Side-chain requirements for a minibinder against a HIT domain protein

The starting design is a 68-residue minibinder with four helices, lying mainly with its first helix against a HIT domain-containing protein from Chloroflexota.

Target sequence: MISSSQAMNSCVTIFSEGSFAEEAYMTDFSPLEDGTFVSVLNGDAPGTVIARDVIKRFAIIECLHPEAAVHWLAIPYEPVPSIEELEKNDRERFLGLMDFAVSEAKSRADEYPALAQGFTIKFHFGAYETVPHAKLHILSSE

Starting design: SREEYREALLAFFETIRRFYGLSPEDEADFEEMIEAAPDDEALLAMVEQGLPRRFLAWREAKRRREAQ

This is the structural model for those sequences.
Amino acid sequence: MISSSQAMNSCVTIFSEGSFAEEAYMTDFSPLEDGTFVSVLNGDAPGTVIARDVIKRFAIIECLHPEAAVHWLAIPYEPVPSIEELEKNDRERFLGLMDFAVSEAKSRADEYPALAQGFTIKFHFGAYETVPHAKLHILSSE
Amino acid sequence: SREEYREALLAFFETIRRFYGLSPEDEADFEEMIEAAPDDEALLAMVEQGLPRRFLAWREAKRRREAQ
């Protein structure tokens, strides 16, 4: 027997759990909690896009809280949950993202002198990533 | 080119499917949306500007047509 409050929650129940889960995925190709980087790429949120490769679906955006003179994030367009998951489940795309990050940092050294002096590419494995979107950090030596 | 943009969109979907459970029905609808795009500019916009929102809108329109 369903009460009024169960009836409001049963909009979920009406759509069997499998059905509801499928529609949730269909209505949002990215996790419902995600959208930060995708929103920046789409122009829906403030942020700076440094580079795009539309065909390979990679981009570089500026880190909001930089730790170096140049601090960029190289990301796939797809909101893959983490760089660790990307490496584990799509190694070819992970290596492609790495190649993109290196190539972009090298090609932009004239525009960004700090990159010409050297840069580090790093990423975080484990559960401490705060934005659930795979990313590589590009940090100038200074 | 149209073919390069089409392939990029299909690769986008395949990557999403790999990391999130999407149905074969979703894939067929996505492919249909790509094939229905009127020109290369429309495909490029899909890649650059918010593919999930465009897919949802297209699918809603499709549901309405098929309900008639």

That helix runs from the target's I55 and R57, past its Y77 to P81 loop, to its N89 and D90. The binder's third helix meets the target's V54, and the start of the fourth meets its F29. Every structure and binding effect described here is computed, not measured.

1. The first variant has two edits: M to A at position 46, which has no lasting target contact, and E to D at position 48, which rests against the target's V54. Predicted binding is much weaker, and the binder cannot be placed reliably. Both side chains shrink, and neither can be blamed alone.

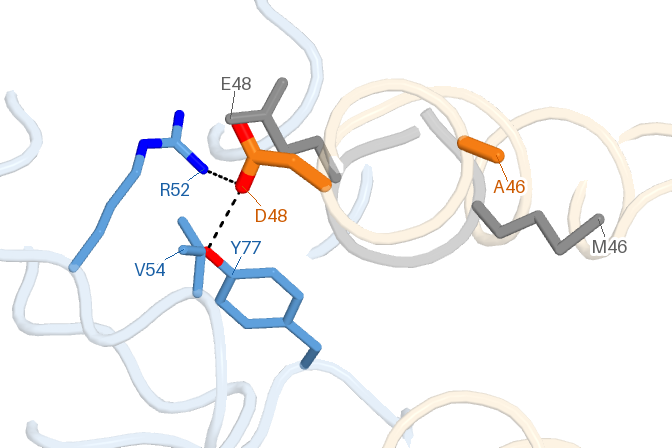
M to A at position 46 and E to D at position 48 near the target's R52, V54 and Y77, with old side chains gray, new ones orange and target residues blue. The close-ups each come from a single predicted structure, whose polar contacts are dashed; only those that persist from model to model count as bonds in the text.

2. Next come A to G at position 11, which grazes the target's R57 and E78, and D to E at position 26, which has no persistent contact. The pair is predicted to improve binding and becomes the running best. G11 forms a backbone hydrogen bond to the target's R57, and the binder's R18 gains one to the backbone of the target's N89. Losing a methyl group may let the helix approach more closely, although the edits are not tested separately.

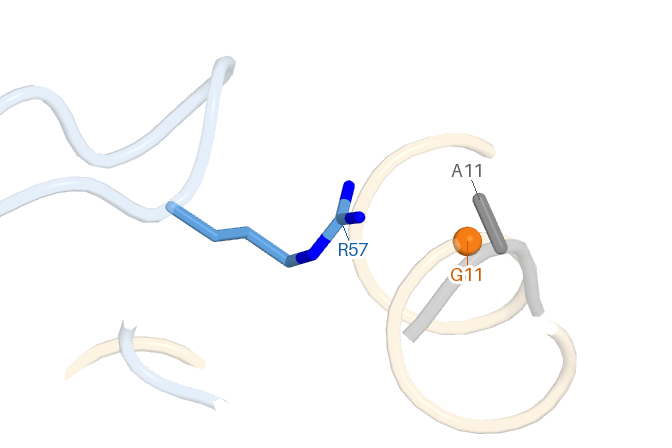
A to G at position 11 beside the target's R57, with the old binder overlaid on the new pose.

3. The edit Y to M at position 20 replaces a residue that lies against the target's P31, P79 and P81 and hydrogen-bonds to the P79 backbone. It is predicted to destabilize the complex greatly, leaving no trustworthy arrangement. Methionine lacks both a flat ring to lay against prolines and a hydroxyl to donate that bond.

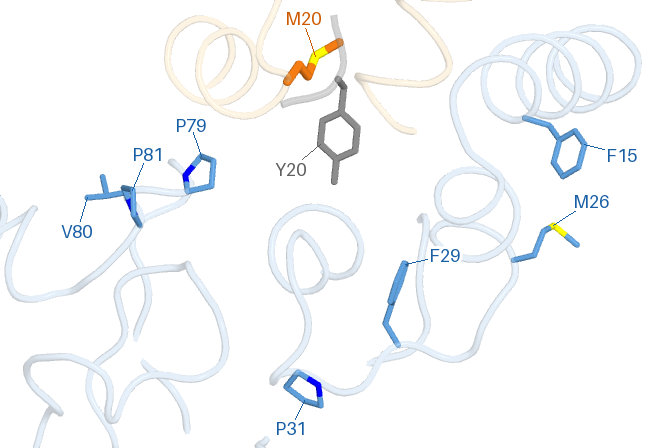
Y to M at position 20 among the target's F29, P31, P79 and P81.

4. F to H at position 12 alters a ring that contacts the target's R57, Y77 and E78. The variant is predicted to bind worse. H12 keeps R57 and E78 but loses Y77, and the binder moves, bringing its Y20 to the target's F29 and its L22 to the target's L32. The smaller, more polar ring probably fills the site less well.

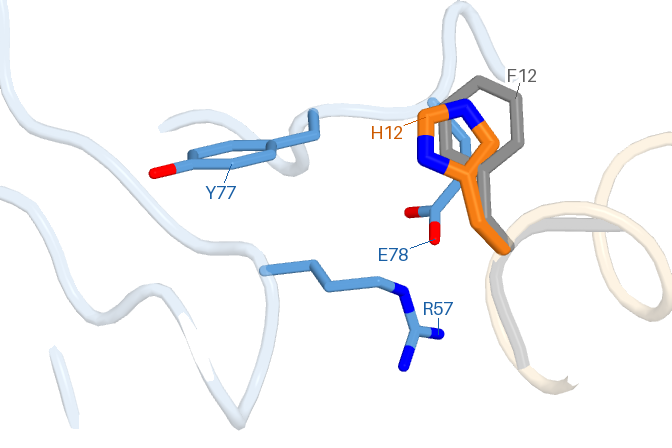
F to H at position 12 with the target's R57, Y77 and E78.

5. F to T at position 12 replaces the same ring between the target's R57, Y77 and E78. This is predicted to impair binding. The binder resettles with T12 touching only E78, to which it hydrogen-bonds. That bond apparently cannot repay the loss of a broad nonpolar surface.

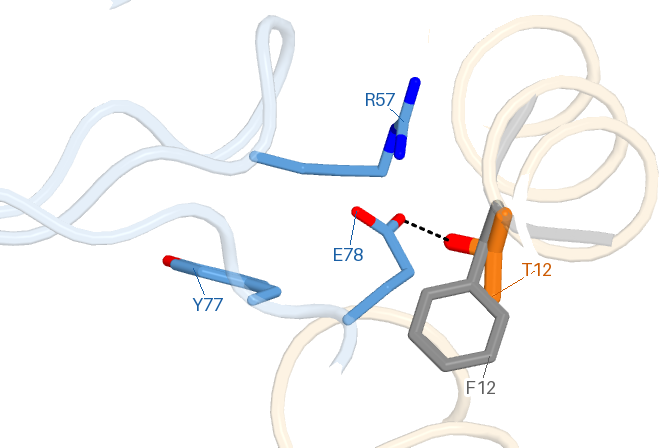
F to T at position 12 with the target's R57, Y77 and E78.

6. V to L at position 47 lengthens a side chain touching the target's V54 and Y77. The edit is predicted to be helpful and is carried forward. The binder repositions, and L47 now meets the target's R57, plausibly because leucine can reach the nonpolar stem of that arginine.

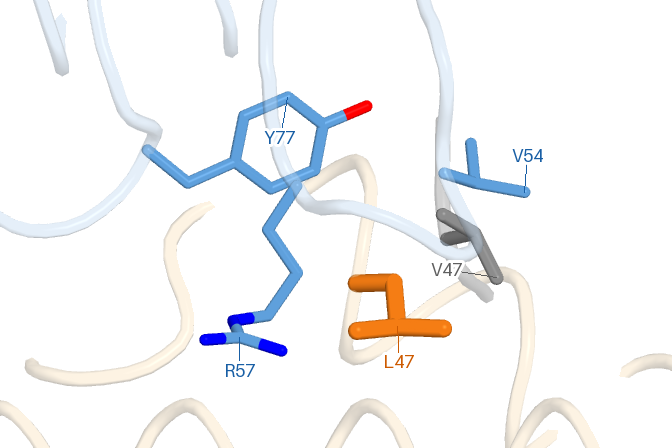
V to L at position 47 near the target's V54, R57 and Y77.

7. P to I at position 52 changes a residue that now rests on the target's L32. Predicted binding is stronger, making this the running best. In an adjusted pose, I52 contacts the target's F29 and E33, and the binder's L22, F55 and L56 also reach F29. The gain likely comes from enclosing that ring in a hydrophobic cluster.

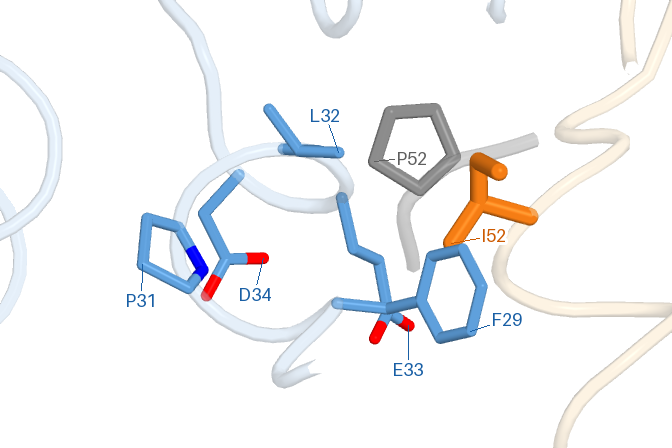
P to I at position 52 near the target's F29, L32 and E33.

8. This variant combines L to F at position 47, against the target's V54 and R57, with E to I at position 48, which brushes its L41, N42, R52 and V54. It is predicted to bind much worse, and its placement is uncertain. The ring may be too bulky or the glutamate may be missed; the pairing leaves this open.

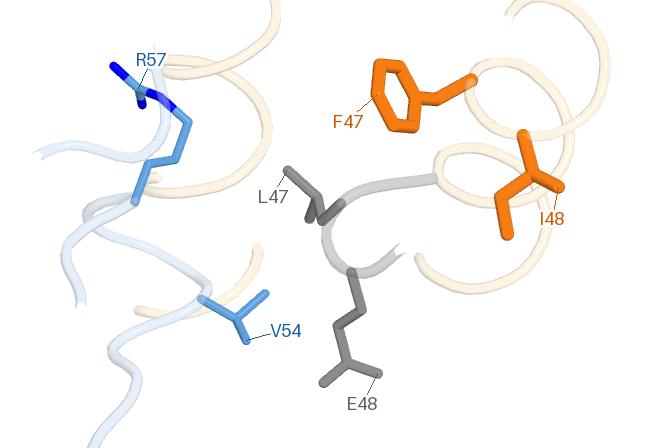
L to F at position 47 and E to I at position 48, overlaid on the earlier pose by the target's V54 and R57.

9. E to D at position 25, which has no regular target contact, accompanies R to H at position 63, which forms a salt bridge with the target's E22. Together they are predicted to be harmless, but they are not kept. Neither new residue holds a contact, while the binder's I16 picks up the target's F29. The bridge seems to contribute little.

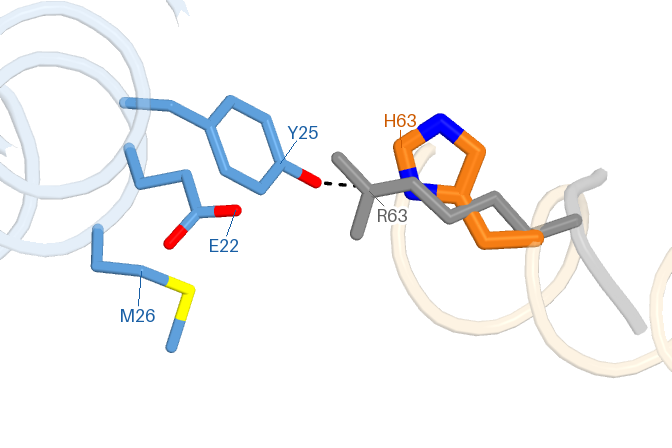
R to H at position 63 near the target's E22, Y25 and M26.

10. Y to K at position 20 is paired with L to Q at position 22. The tyrosine touches the target's L32 and P81 and bonds to its P79 backbone; the leucine touches its F29. The pair is predicted to be very harmful. K20 touches only P79, without the bond, Q22 stays on F29, and the binder's I16 gains P79. Losing tyrosine is a likely cause, given variant 3, though polar glutamine may contribute.

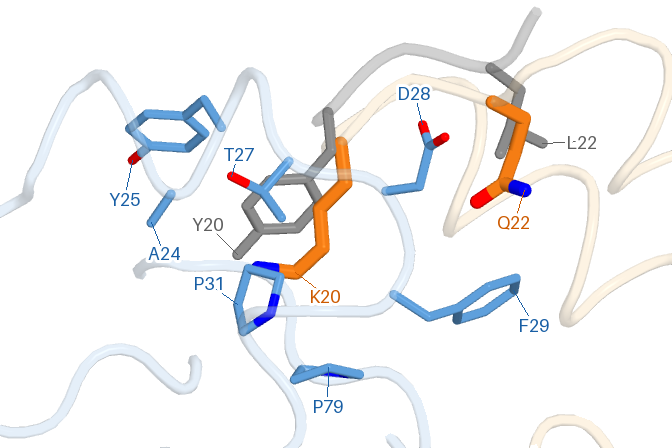
Y to K at position 20 and L to Q at position 22 near the target's F29, P31 and P79.

11. E to R at position 4 reverses a charge that just reaches the target's I55. Predicted binding is essentially unchanged, and the running best stands. R4 makes the same glancing contact, and the binder's I16 gains the target's F29. Charge probably matters little at this edge.

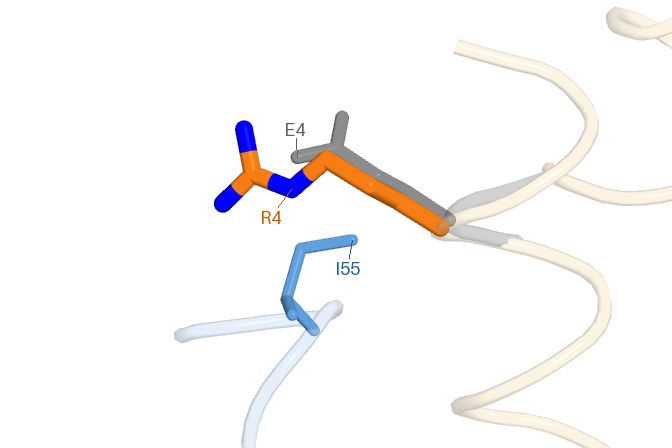
E to R at position 4 beside the target's I55.

12. F to R at position 19 replaces a ring nestled among the target's V80, E85, L86, N89 and D90. The edit is predicted to impair binding severely, and no dependable complex emerges. Despite the nearby acids, the site appears to need a hydrophobic group against V80 and L86.

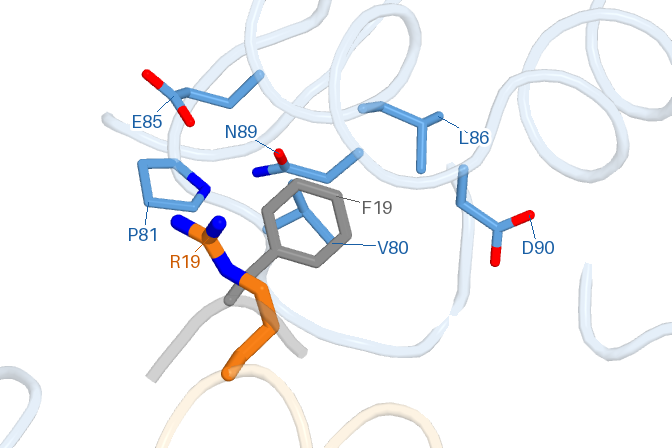
F to R at position 19 among the target's V80, E85, L86, N89 and D90.

13. A to R at position 8 enlarges a residue that sits against the target's I55 and R57, with a backbone hydrogen bond to R57. Predicted binding is far weaker, with no clear docking position. Arginine probably crowds this close approach and repels the target's arginine.

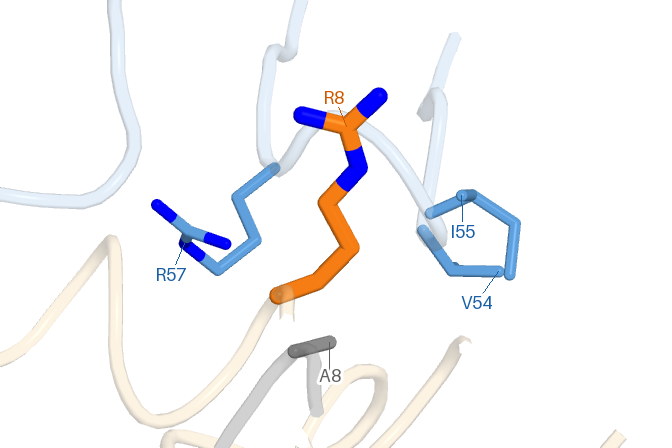
A to R at position 8 near the target's V54, I55 and R57.

14. F to Y at position 13 adds a hydroxyl to a ring touching the target's F29. This is predicted to destabilize the complex. Y13 no longer maintains a target contact, perhaps because the polar group fits poorly in the hydrophobic cluster.

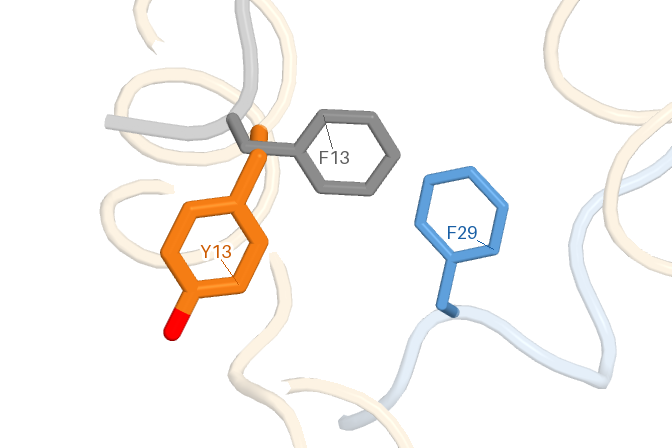
F to Y at position 13 beside the target's F29.

15. I to W at position 16 replaces a side chain lying against the target's E78. The variant is predicted to bind worse. W16 reaches the target's L32 and P79 instead, and the binder's F55 loses the target's F29. The large indole seems to disturb neighboring packing.

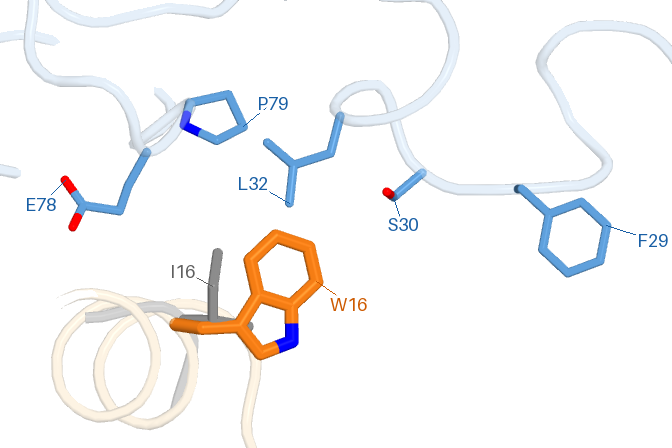
I to W at position 16 among the target's F29, L32, E78 and P79.

16. E to Y at position 4, which skims the target's I55, comes with R to H at position 18, which forms a salt bridge with the target's D90 and bonds to its N89 backbone. The combination is predicted to be very harmful, and the binding geometry is unresolved. Shorter, mostly neutral histidine is unlikely to replace arginine's bonds, but tyrosine may share the blame.

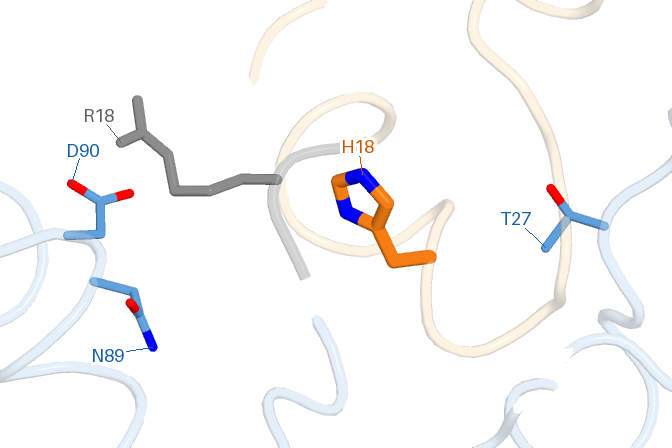
R to H at position 18, overlaid on the earlier pose near the target's T27, N89 and D90.

17. R to N at position 63 changes the partner of the target's E22. The edit is predicted to be harmless, and is not adopted. N63 makes no lasting contact, and the binder's I16 gains the target's F29. As in variant 9, the salt bridge looks dispensable.

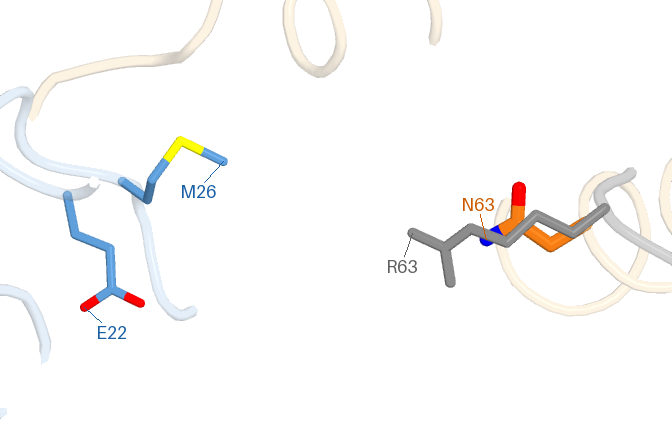
R to N at position 63 near the target's E22 and M26.

18. Y to M at position 20 returns, with the tyrosine now against the target's L32 and P81 and still bonded to its P79 backbone. Predicted binding is much weaker, and no pose is well defined. The edits accumulated since variant 3 apparently cannot substitute for this anchor.

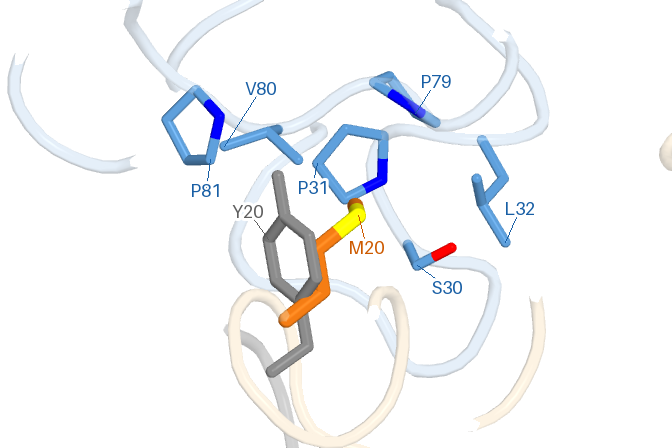
Y to M at position 20 among the target's L32, P79 and P81.

19. E to N at position 48 replaces a residue in light contact with the target's L41, N42, R52 and V54. It is predicted to destabilize the complex greatly. N48 keeps those contacts and grazes the target's Y77, so contacts do not explain the loss. Attraction to the target's R52 might matter, although aspartate keeps the charge in variant 1, which also fares poorly.

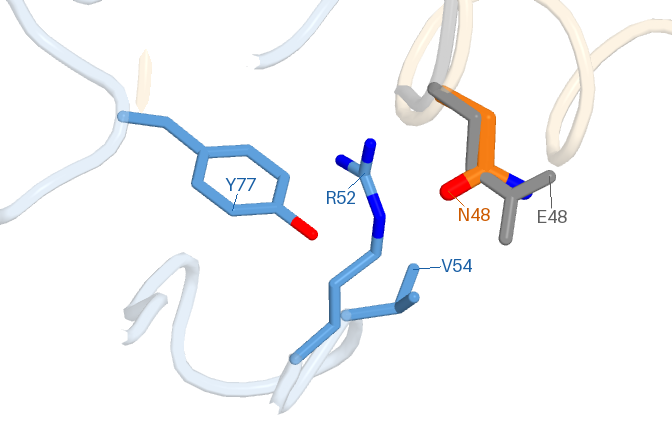
E to N at position 48 near the target's R52, V54 and Y77.

The overall best is variant 7, carrying A to G at position 11, D to E at position 26, V to L at position 47 and P to I at position 52. It is predicted to bind far better than the start, with a confidently modelled interface in which its E26 now touches the target's T27 and F29.

Final design: SREEYREALLGFFETIRRFYGLSPEEEADFEEMIEAAPDDEALLAMLEQGLIRRFLAWREAKRRREAQ

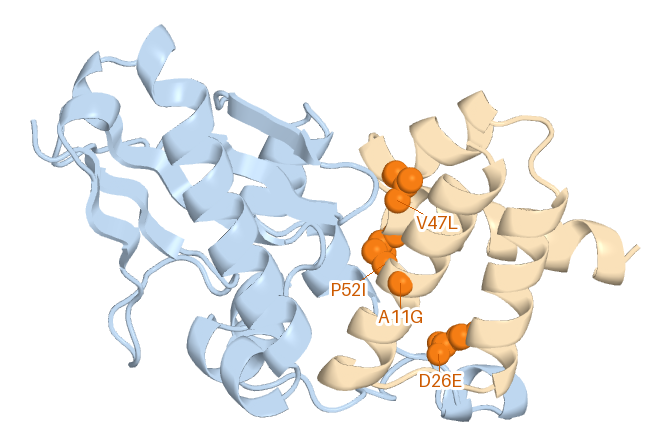
The final complex, with the target pale blue, the binder pale orange and side chains that differ from the start as orange spheres.

For this target, the predictions favor an aromatic face on the binder's first helix: F12 against the target's R57, Y77 and E78, F19 against its V80 and L86, and Y20 bonded to its P79 backbone. They favor small residues at binder positions 8 and probably 11, where the backbone approaches the target's R57, with leucine at position 47 nearby. The target's F29 is best surrounded by nonpolar side chains, including the binder's F13 and I52. The binder's E48 is worth retaining, as is R18 opposite the target's D90, though the latter is never edited alone. Positions 4, 25 and 63 tolerate the polar replacements tried. The predictions argue against trading the aromatic anchors for smaller or charged residues, adding bulk at positions 8 or 16, or adding a hydroxyl at position 13.